Reading a Nanobody Interface on YoeB

The surface this nanobody covers is built from helices, a neighbouring strand and adjoining loops, and it mixes hydrophobic side chains with polar and charged ones. It belongs to YoeB, a putative mRNA interferase from Capnocytophaga.

The target sequence: MDTSEIELFSVQISQEALEDLKIVNKSGTPAVKKKIERIIQELQIAPEKGVGAPELLKGKEGQVWSRTLNKKDRIVYEVIEDEKMVIISQFLGHYEDK

The starting nanobody: EVQLVESGGGLVQPGGSLRLSCAASRFTISIYYMYWVRQAPGKGLEWVSEIDNLDDDTKYPDSVKGRFTISRDNAKNTLYLQMNSLRPEDTAVYYCAASLFDYDSTPSGGDFAYRGQGTLVTVSS

Predicted starting complex, target first:
Amino acid sequence: MDTSEIELFSVQISQEALEDLKIVNKSGTPAVKKKIERIIQELQIAPEKGVGAPELLKGKEGQVWSRTLNKKDRIVYEVIEDEKMVIISQFLGHYEDK
Amino acid sequence: EVQLVESGGGLVQPGGSLRLSCAASRFTISIYYMYWVRQAPGKGLEWVSEIDNLDDDTKYPDSVKGRFTISRDNAKNTLYLQMNSLRPEDTAVYYCAASLFDYDSTPSGGDFAYRGQGTLVTVSS
């Protein structure tokens, strides 16, 4: 992990994302679990850098990012810079159209 | 900075009680499985309690069941371990730890996302 510029963020997880975590806990592979924990550690240091090809999502208000977990699933999170906070809204991908 | 800071350790007589605290900063303990683990001198890590991240269900190995109680105060972002009926074999450095996932209360790989620096508990006459 490259930490050449450190910005310390608190990481919060929405209620919807907690439900996704329950699914991962029950049926996720060890590799996916380790990747999620790695990503959350990276979000605290530099939300824009790290594993899973961090990508700023267009058309969203604010700083909404995604990172790839596997072929189907992504972590979606918002970076709130002035509060030094990241809010994770999703761990499982966009399987459900809304 | 993310930190877990343990406190409350000390010297206590056999049969005595201690309450350990673990204060977390810059992350929310309520979303994590939280653990107390201990390491006696010259030994590996031994899991001693777990509290889950949704229902606050608790688990203990037989060696401490009935004597130790894990709890947390999410408003204070603090984890606790109440230790009663302490025995000399409970002497160890006690660490709090966190993981997003339940690893069957077996910390064999050090798979915790975070772990503190520890607080020493000595149980001796």
């Amino acid at each position: 992990m490259d930490t050449s510029e450190i910005e310390l963020f608190s990481v919060q997880i929405s209620q919807e994302a907690l439900e996704d975590l329950k699914i991962v806990n029950k049926s996720g592979t060890p590799a996916v679990k380790k990747k999620i924990e790695r990503i959350i550690q990276e979000l605290q240091i530099a939300p824009e850098k790290g594993v899973g090809a961090p990508e700023l999502l267009k058309g969203k208000e604010g700083q909404v990012w995604s990172r790839t977990l596997n072929k189907k699933d992504r972590i979606v999170y918002e970076v709130i810079e002035d509060e030094k906070m990241v809010i994770i809204s999703q761990f499982l991908g966009h399987y459900e159209d809304k | 900075e993310v930190q877990l800071v343990e406190s409350g350790g000390g010297l206590v007589q056999p049969g005595g009680s201690l309450r350990l605290s673990c204060a977390a900063s810059r992350f929310t303990i309520s979303i994590y499985y939280m653990y107390w683990v201990r390491q006696a001198p010259g030994k590996g890590l031994e899991w001693v309690s777990e509290i889950d991240n949704l229902d606050d269900d608790t688990k203990y190995p037989d060696s401490v069941k009935g004597r130790f109680t894990i709890s947390r105060d999410n408003a204070k972002n603090t984890l606790y371990l109440q230790m009663n009926s302490l025995r000399p074999e409970d002497t160890a450095v006690y660490y709090c730890a966190a993981s997003l996932f339940d690893y069957d209360s077996t910390p064999s790989g050090g798979d915790f996302a975070y772990r503190g620096q520890g607080t020493l508990v000595t149980v001796s006459s």

Numbering runs sequentially along each chain, without an antibody scheme. At the start, the binder's CDR1 loop reaches target L8, I13, L18 and N25, CDR2 meets target K22, and CDR3 lies along the helices between target L21 and Q44. All structures and effects on binding here are computed, so they may be mistaken. Each round makes replacements in the binder and is compared with the reference, the best design up to that point.

What happens with L100R in CDR3?

Prediction: The replacement is expected to reduce affinity sharply. Binder L100 rests against target E37 and I40, and its backbone hydrogen bonds to E37. With arginine, no reliable bound arrangement emerges. A long, charged side chain probably suits this partly hydrophobic spot poorly, despite the nearby glutamate.

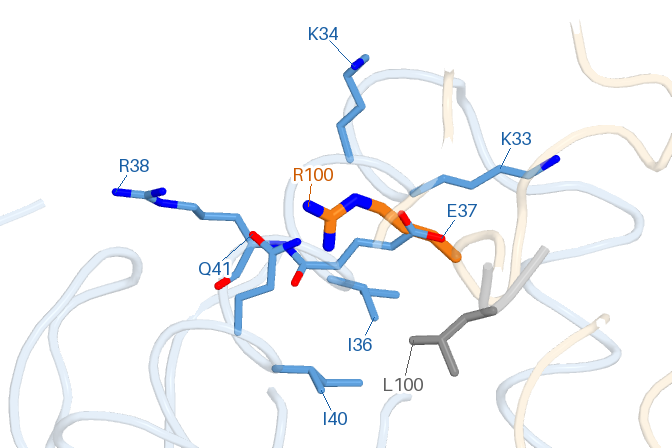
L100R is laid onto the earlier pose, with the old side chain gray, the new one orange and target residues, including E37 and I40, blue. These views use one predicted model apiece and draw its polar contacts as dashes; the text counts only contacts that most of the models share.

How does D102S, also in CDR3, fare?

Prediction: Affinity is expected to stay about the same, and the reference stands. Aspartate and serine both hydrogen bond to target N25 through their backbone, which may be why the side chain makes little difference.

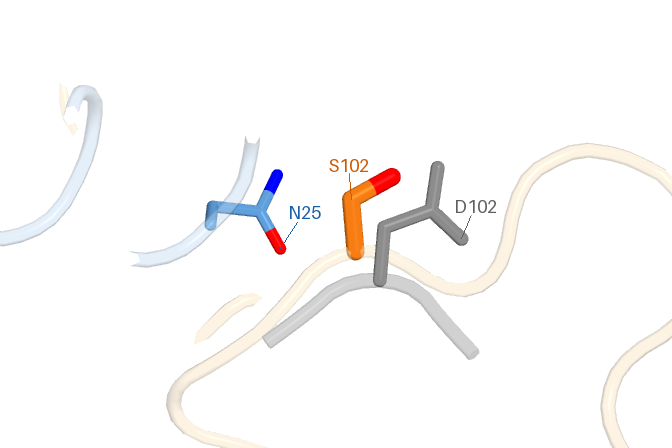
D102S appears beside target N25.

What follows from I31L in CDR1 with S99N in CDR3?

Prediction: Binding is predicted to hold roughly level, so neither is kept. Leucine retains target I13 and trades target L18 for V11. Target E37 loses its hydrogen bonds to binder S99 and the L100 backbone but gains one to binder Y103. Gains and losses may cancel.

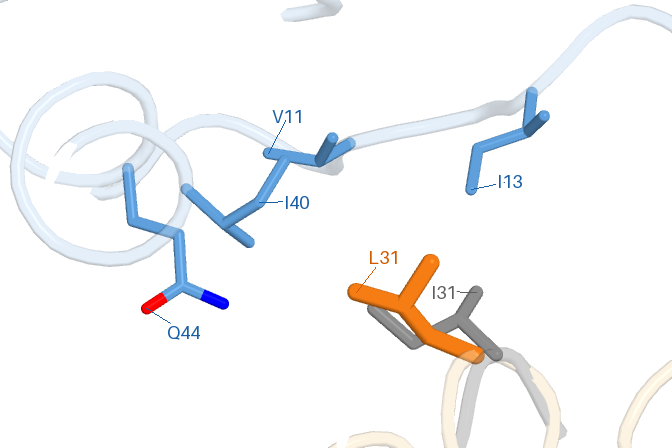
I31L is shown near target V11 and I13, with the old binder laid onto the new pose.

And I31Q on its own?

Prediction: It is predicted to improve binding, and it becomes the reference. Glutamine stays against target L18 and gives up target I13. Binder L100 now meets target I13 and L21 while losing its packing against E37, and binder Y114 reaches target I40. The benefit may come from this resettling of hydrophobic contacts more than from glutamine directly.

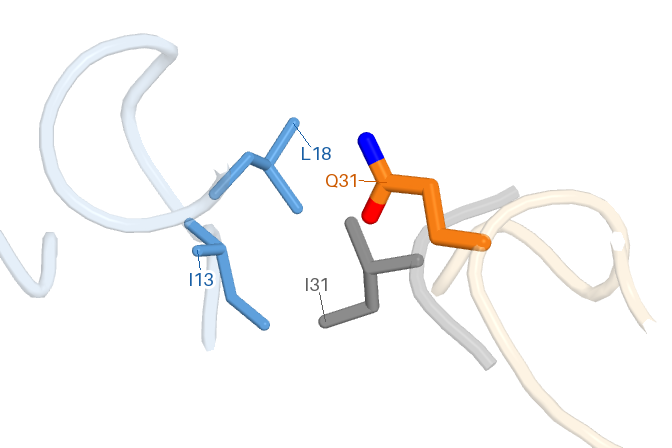
I31Q appears with target I13 and L18.

What do F101Y and D111E do in CDR3?

Prediction: Together they are predicted to impair binding. Binder F101 sits among target L21, V24, N25, K33, I36 and E37, and tyrosine loses L21 and I36 from that set. Binder position 111 leans on target K34 either way. The added hydroxyl may keep the ring from its hydrophobic partners, though the two replacements are not separated.

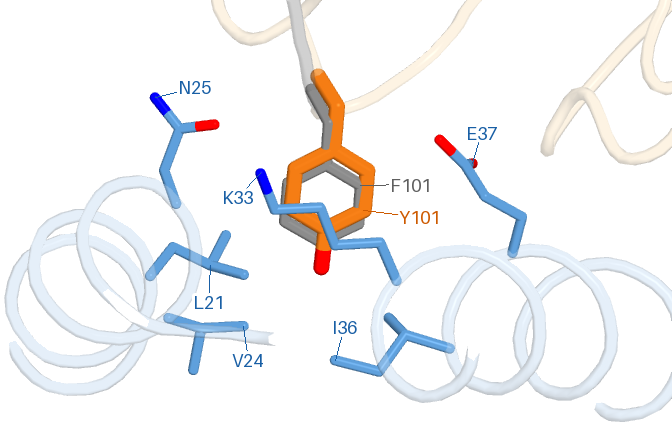
F101Y is shown among target L21, V24, N25, K33, I36 and E37.

What of Y32R in CDR1 combined with L100W?

Prediction: The pair is predicted to diminish binding greatly. In the reference, binder Y32 only grazes target I13, while binder L100 nestles against target I13, L21 and I40. The variant cannot be placed with confidence. Tryptophan may be too bulky for that hollow, and the new charge could also contribute.

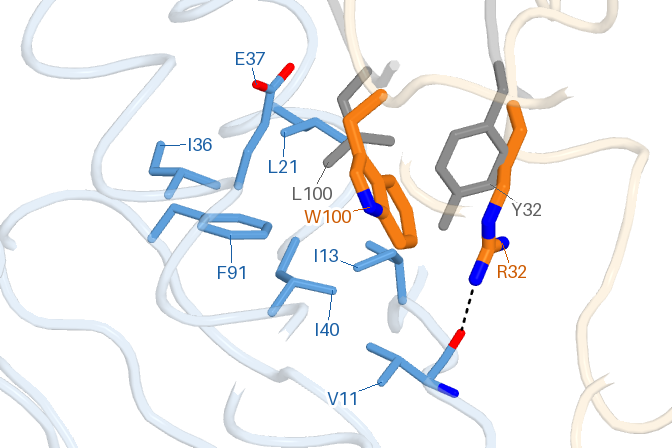
L100W and Y32R appear with target residues including I13, L21, I40 and F91.

How does CDR3 respond to Y103F and D111R?

Prediction: These replacements are expected to reduce affinity. Phenylalanine loses the tyrosine's faint contact with target E37, and binder position 111 moves from target K34 to E37. That glutamate loses its hydrogen bonds to binder S99 and the A113 backbone, and binder Y114 leaves target I40. Reversing a charge may unsettle this polar network.

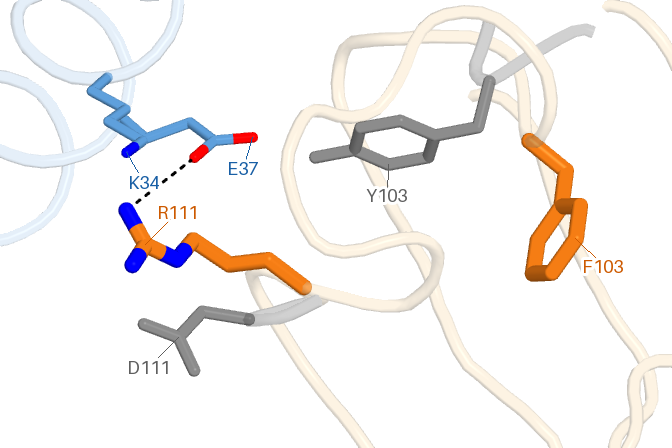
D111R and Y103F are shown near target K34 and E37, with the old binder laid onto the new pose.

What does L100T bring?

Prediction: Threonine is predicted to impair binding severely. Where leucine spans target I13, L21 and I40, the variant yields no dependable complex. Threonine is probably too short and polar to fill the space. Together with the arginine result, this suggests that both fit and hydrophobicity matter here.

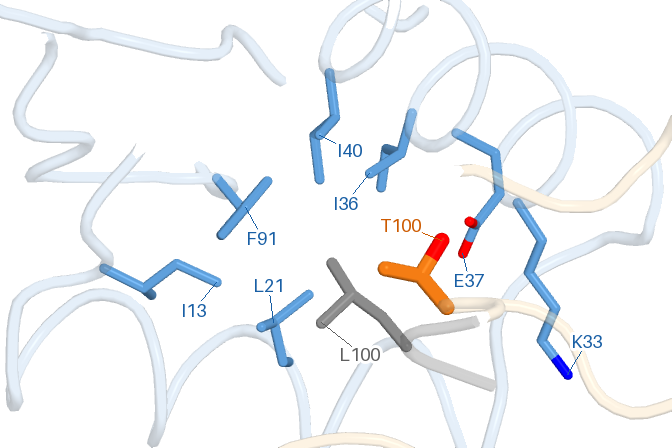
L100T is laid onto the earlier pose near target I13, L21 and I40.

Where do D111Y and Y114P, late in CDR3, lead?

Prediction: They are predicted to diminish binding. Binder position 111 leaves target K34 and just brushes target Q41, while proline loses the tyrosine's contacts with target I40 and Q44. Binder L100 slips off target I13 and L21, and binder Y103 replaces S99 in bonding to target E37. Proline's constrained backbone may reshape the loop, but either replacement could be responsible.

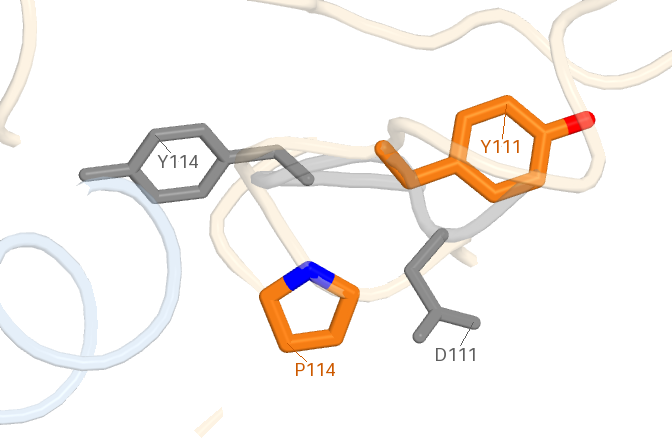
Y114P and D111Y are shown with the old binder laid onto the new pose.

What about Y32F in CDR1 with D57T in CDR2?

Prediction: This pair is expected to enhance affinity, and both enter the reference. Phenylalanine settles against target I13, which tyrosine scarcely reached, while binder position 57 has no lasting contact before or after. Binder Y103 gains a hydrogen bond to target E37, and binder L100 leaves target I13. A ring without a hydroxyl plausibly suits isoleucine, though the credit cannot be assigned.

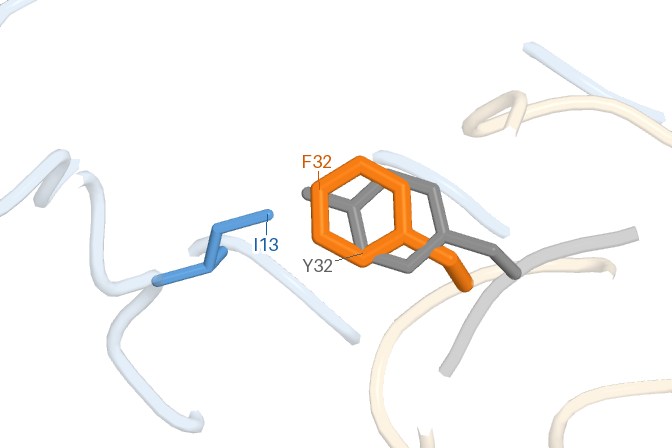
Y32F appears beside target I13.

How do Y103K and F112Y in CDR3 compare?

Prediction: The combination is predicted to impair binding. Lysine loses the tyrosine's hydrogen bond to target E37 and forms no steady contact, despite its complementary charge. Binder position 112 keeps its backbone bond to target Q41, so the lost bond is the likelier explanation.

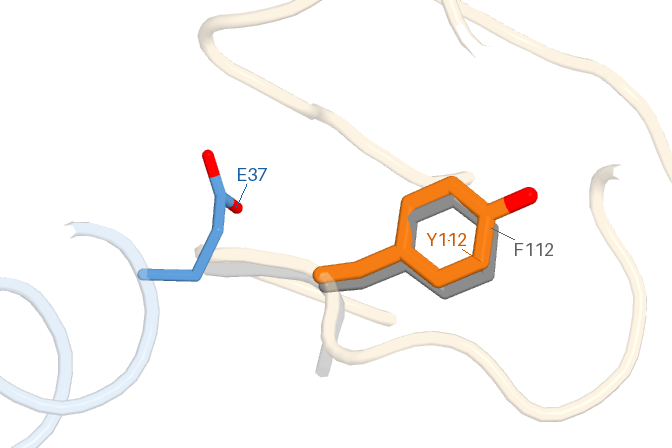
F112Y is shown with target E37.

What comes of R26N in CDR1 with Y103L?

Prediction: They are expected to reduce affinity steeply. Binder R26 forms a salt bridge with target E7, lies against target L8 and S10, and bonds to the backbone of target L8 and V11. Asparagine lacks its reach and charge, and leucine lacks the hydroxyl that binder Y103 can offer target E37. The variant has no trustworthy pose, so both explanations remain inferences.

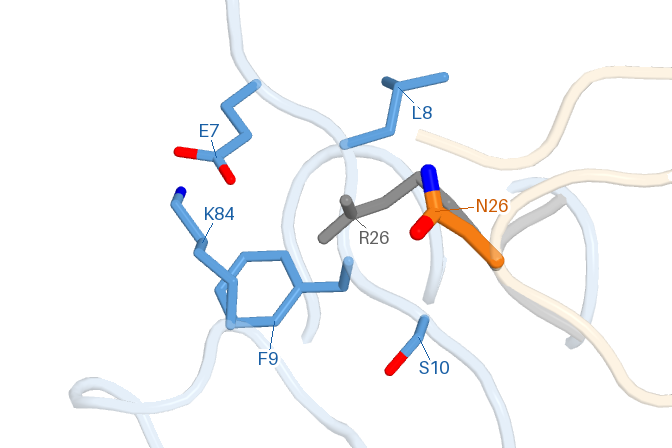
R26N is laid onto the earlier pose near target E7, L8 and S10.

What is the effect of F27A in CDR1 with S99Y?

Prediction: The two are predicted to diminish binding substantially. Alanine loses light contacts with target V11 and Q12, and tyrosine loses the serine's hydrogen bond to target E37. The binder shifts, and its Q3, R26 and F32 part from target L8, S10 and I13, respectively. Crowding at position 99 or lost support within CDR1 could explain the movement.

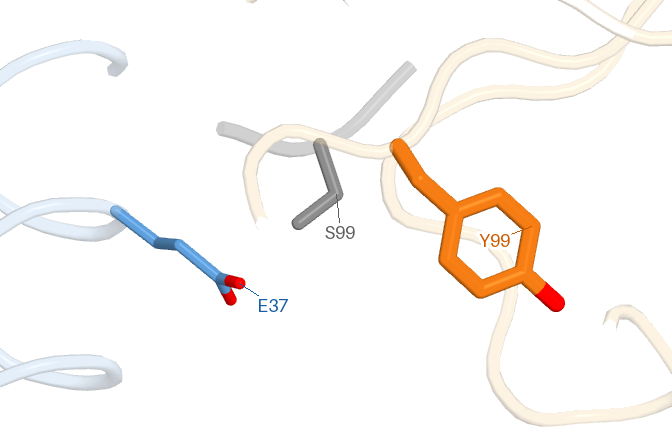
S99Y appears beside target E37.

How do D56G in CDR2 and G109L in CDR3 fare?

Prediction: They are predicted to boost binding, and both are carried forward. Neither position touches the target steadily, before or after, although the backbone of binder G110 gains a hydrogen bond to target Q41. A change in loop shape is possible, but direct contacts do not explain the result.

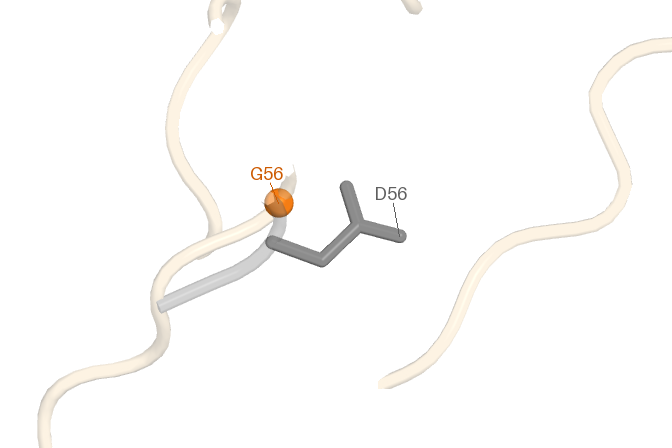
D56G is shown with no target residue close enough to draw.

What happens when CDR3 takes S99K and G110N?

Prediction: This round is predicted to impair binding heavily. Serine's hydrogen bond to target E37 and glycine's backbone bond to target Q41 both fade to glancing contacts. Binder F32, A113 and Y114 also lose their links to target I13, Q44 and I40, respectively. One or both positions may need a small residue for the loop to sit close.

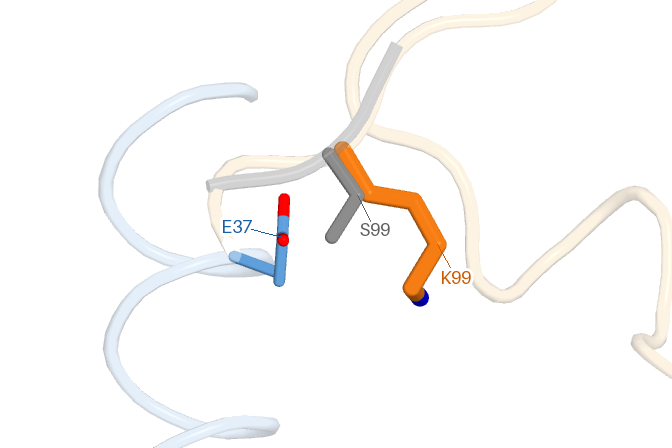
S99K appears beside target E37.

And Y33W in CDR1 with T106P in CDR3?

Prediction: Little change in affinity is expected, and the reference stays. Binder Y33 lies against target N25 and hydrogen bonds to it, whereas tryptophan only skims it. Binder position 106 has no steady contact in either form. The tyrosine's bond may be dispensable, or proline may offset its loss.

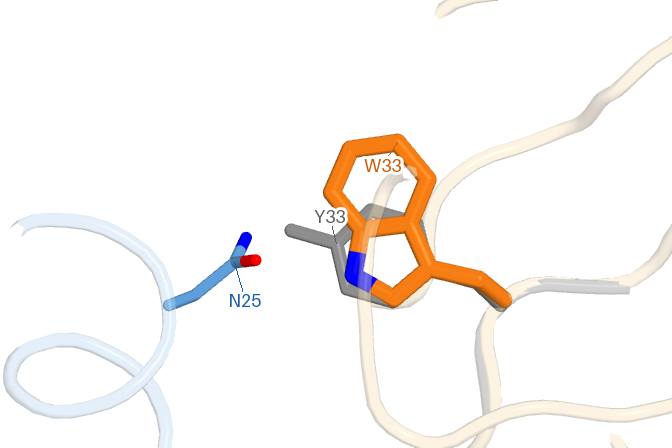
Y33W appears beside target N25.

What does S99K do alongside D102T?

Prediction: The pair is expected to reduce affinity greatly. Lysine loses the serine's bond to target E37, and threonine exchanges the backbone bond to target N25 for faint contacts with N25 and K33. Binder Y103 gains target K33, but binder Q3 loses target L8 and Q44, and binder R26 loses its salt bridge to target E7. Suspicion falls on the recurring lysine, though it is never tried alone.

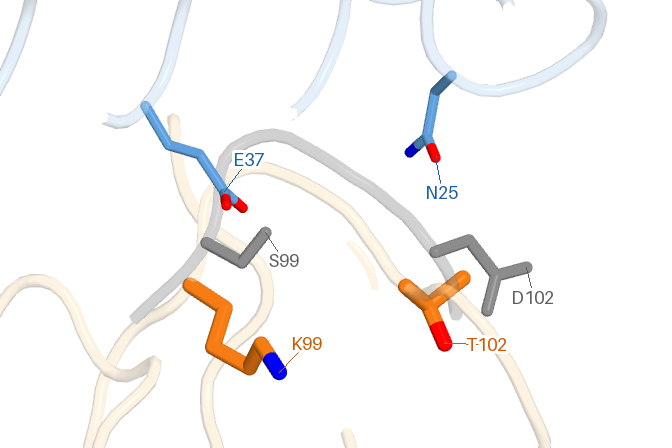
D102T and S99K are shown with target N25 and E37.

What results from T28L in CDR1 with Y114L in CDR3?

Prediction: These replacements are predicted to diminish binding sharply. Binder position 28 loses its hydrogen bond to target Q12, and position 114 keeps target Q44 but loses I40. Binder Q3 and R26 stop resting on target L8, although R26 gains a bond to the backbone of target K84. Leucine offers neither a hydroxyl nor a broad ring, and either absence may matter.

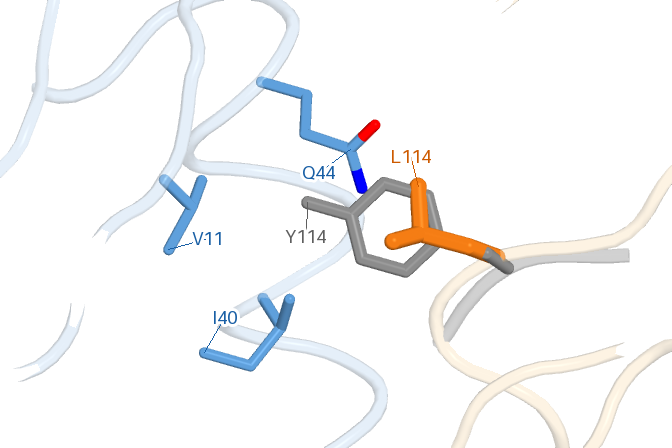
Y114L appears with target V11, I40 and Q44.

The best design overall carries I31Q, Y32F, D56G, D57T and G109L. Together they are predicted to improve binding greatly over the start, with a confidently modelled interface.

Its sequence: EVQLVESGGGLVQPGGSLRLSCAASRFTISQFYMYWVRQAPGKGLEWVSEIDNLDGTTKYPDSVKGRFTISRDNAKNTLYLQMNSLRPEDTAVYYCAASLFDYDSTPSLGDFAYRGQGTLVTVSS

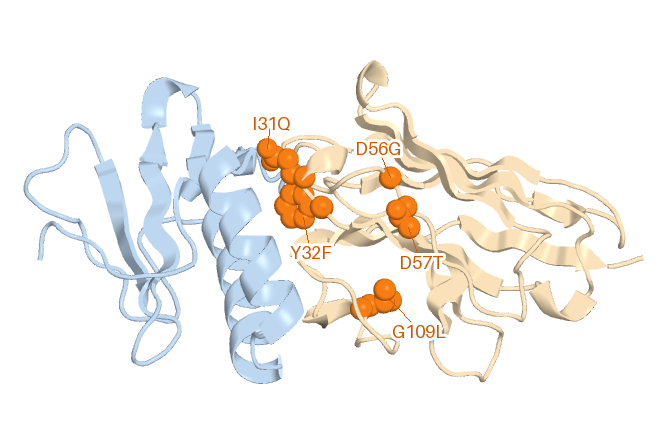
The whole final complex shows the target in pale blue, the binder in pale orange and the side chains that differ from the start as orange spheres.

What, then, does this target want? The predictions favor a hydrophobic centre in CDR3, with leucine at 100 against target L21, I40 and F91, and phenylalanine at 101 against target L21, V24 and I36. Around it they favor polar partners: binder S99 and Y103 for target E37, and binder D111 for target K34. The loop's backbone bonds to target N25, Q41 and Q44, and binder Y114 covers target I40 and Q44.

In CDR1, they favor arginine at 26 for target E7 and the adjoining backbone, threonine at 28 for target Q12, and phenylalanine at 32 for target I13. Glutamine at 31, the one gain isolated in its own round, ends up hydrogen bonding to the backbone of target I13. Binder position 102 tolerates serine, which preserves its backbone bond.

The predictions argue most directly against arginine or threonine at binder position 100. From paired replacements, and so less certainly, they also discourage tryptophan there, large side chains at 99, a hydroxyl on the ring at 101, charge reversal at 111, and giving up binder R26, T28, Y103 or Y114.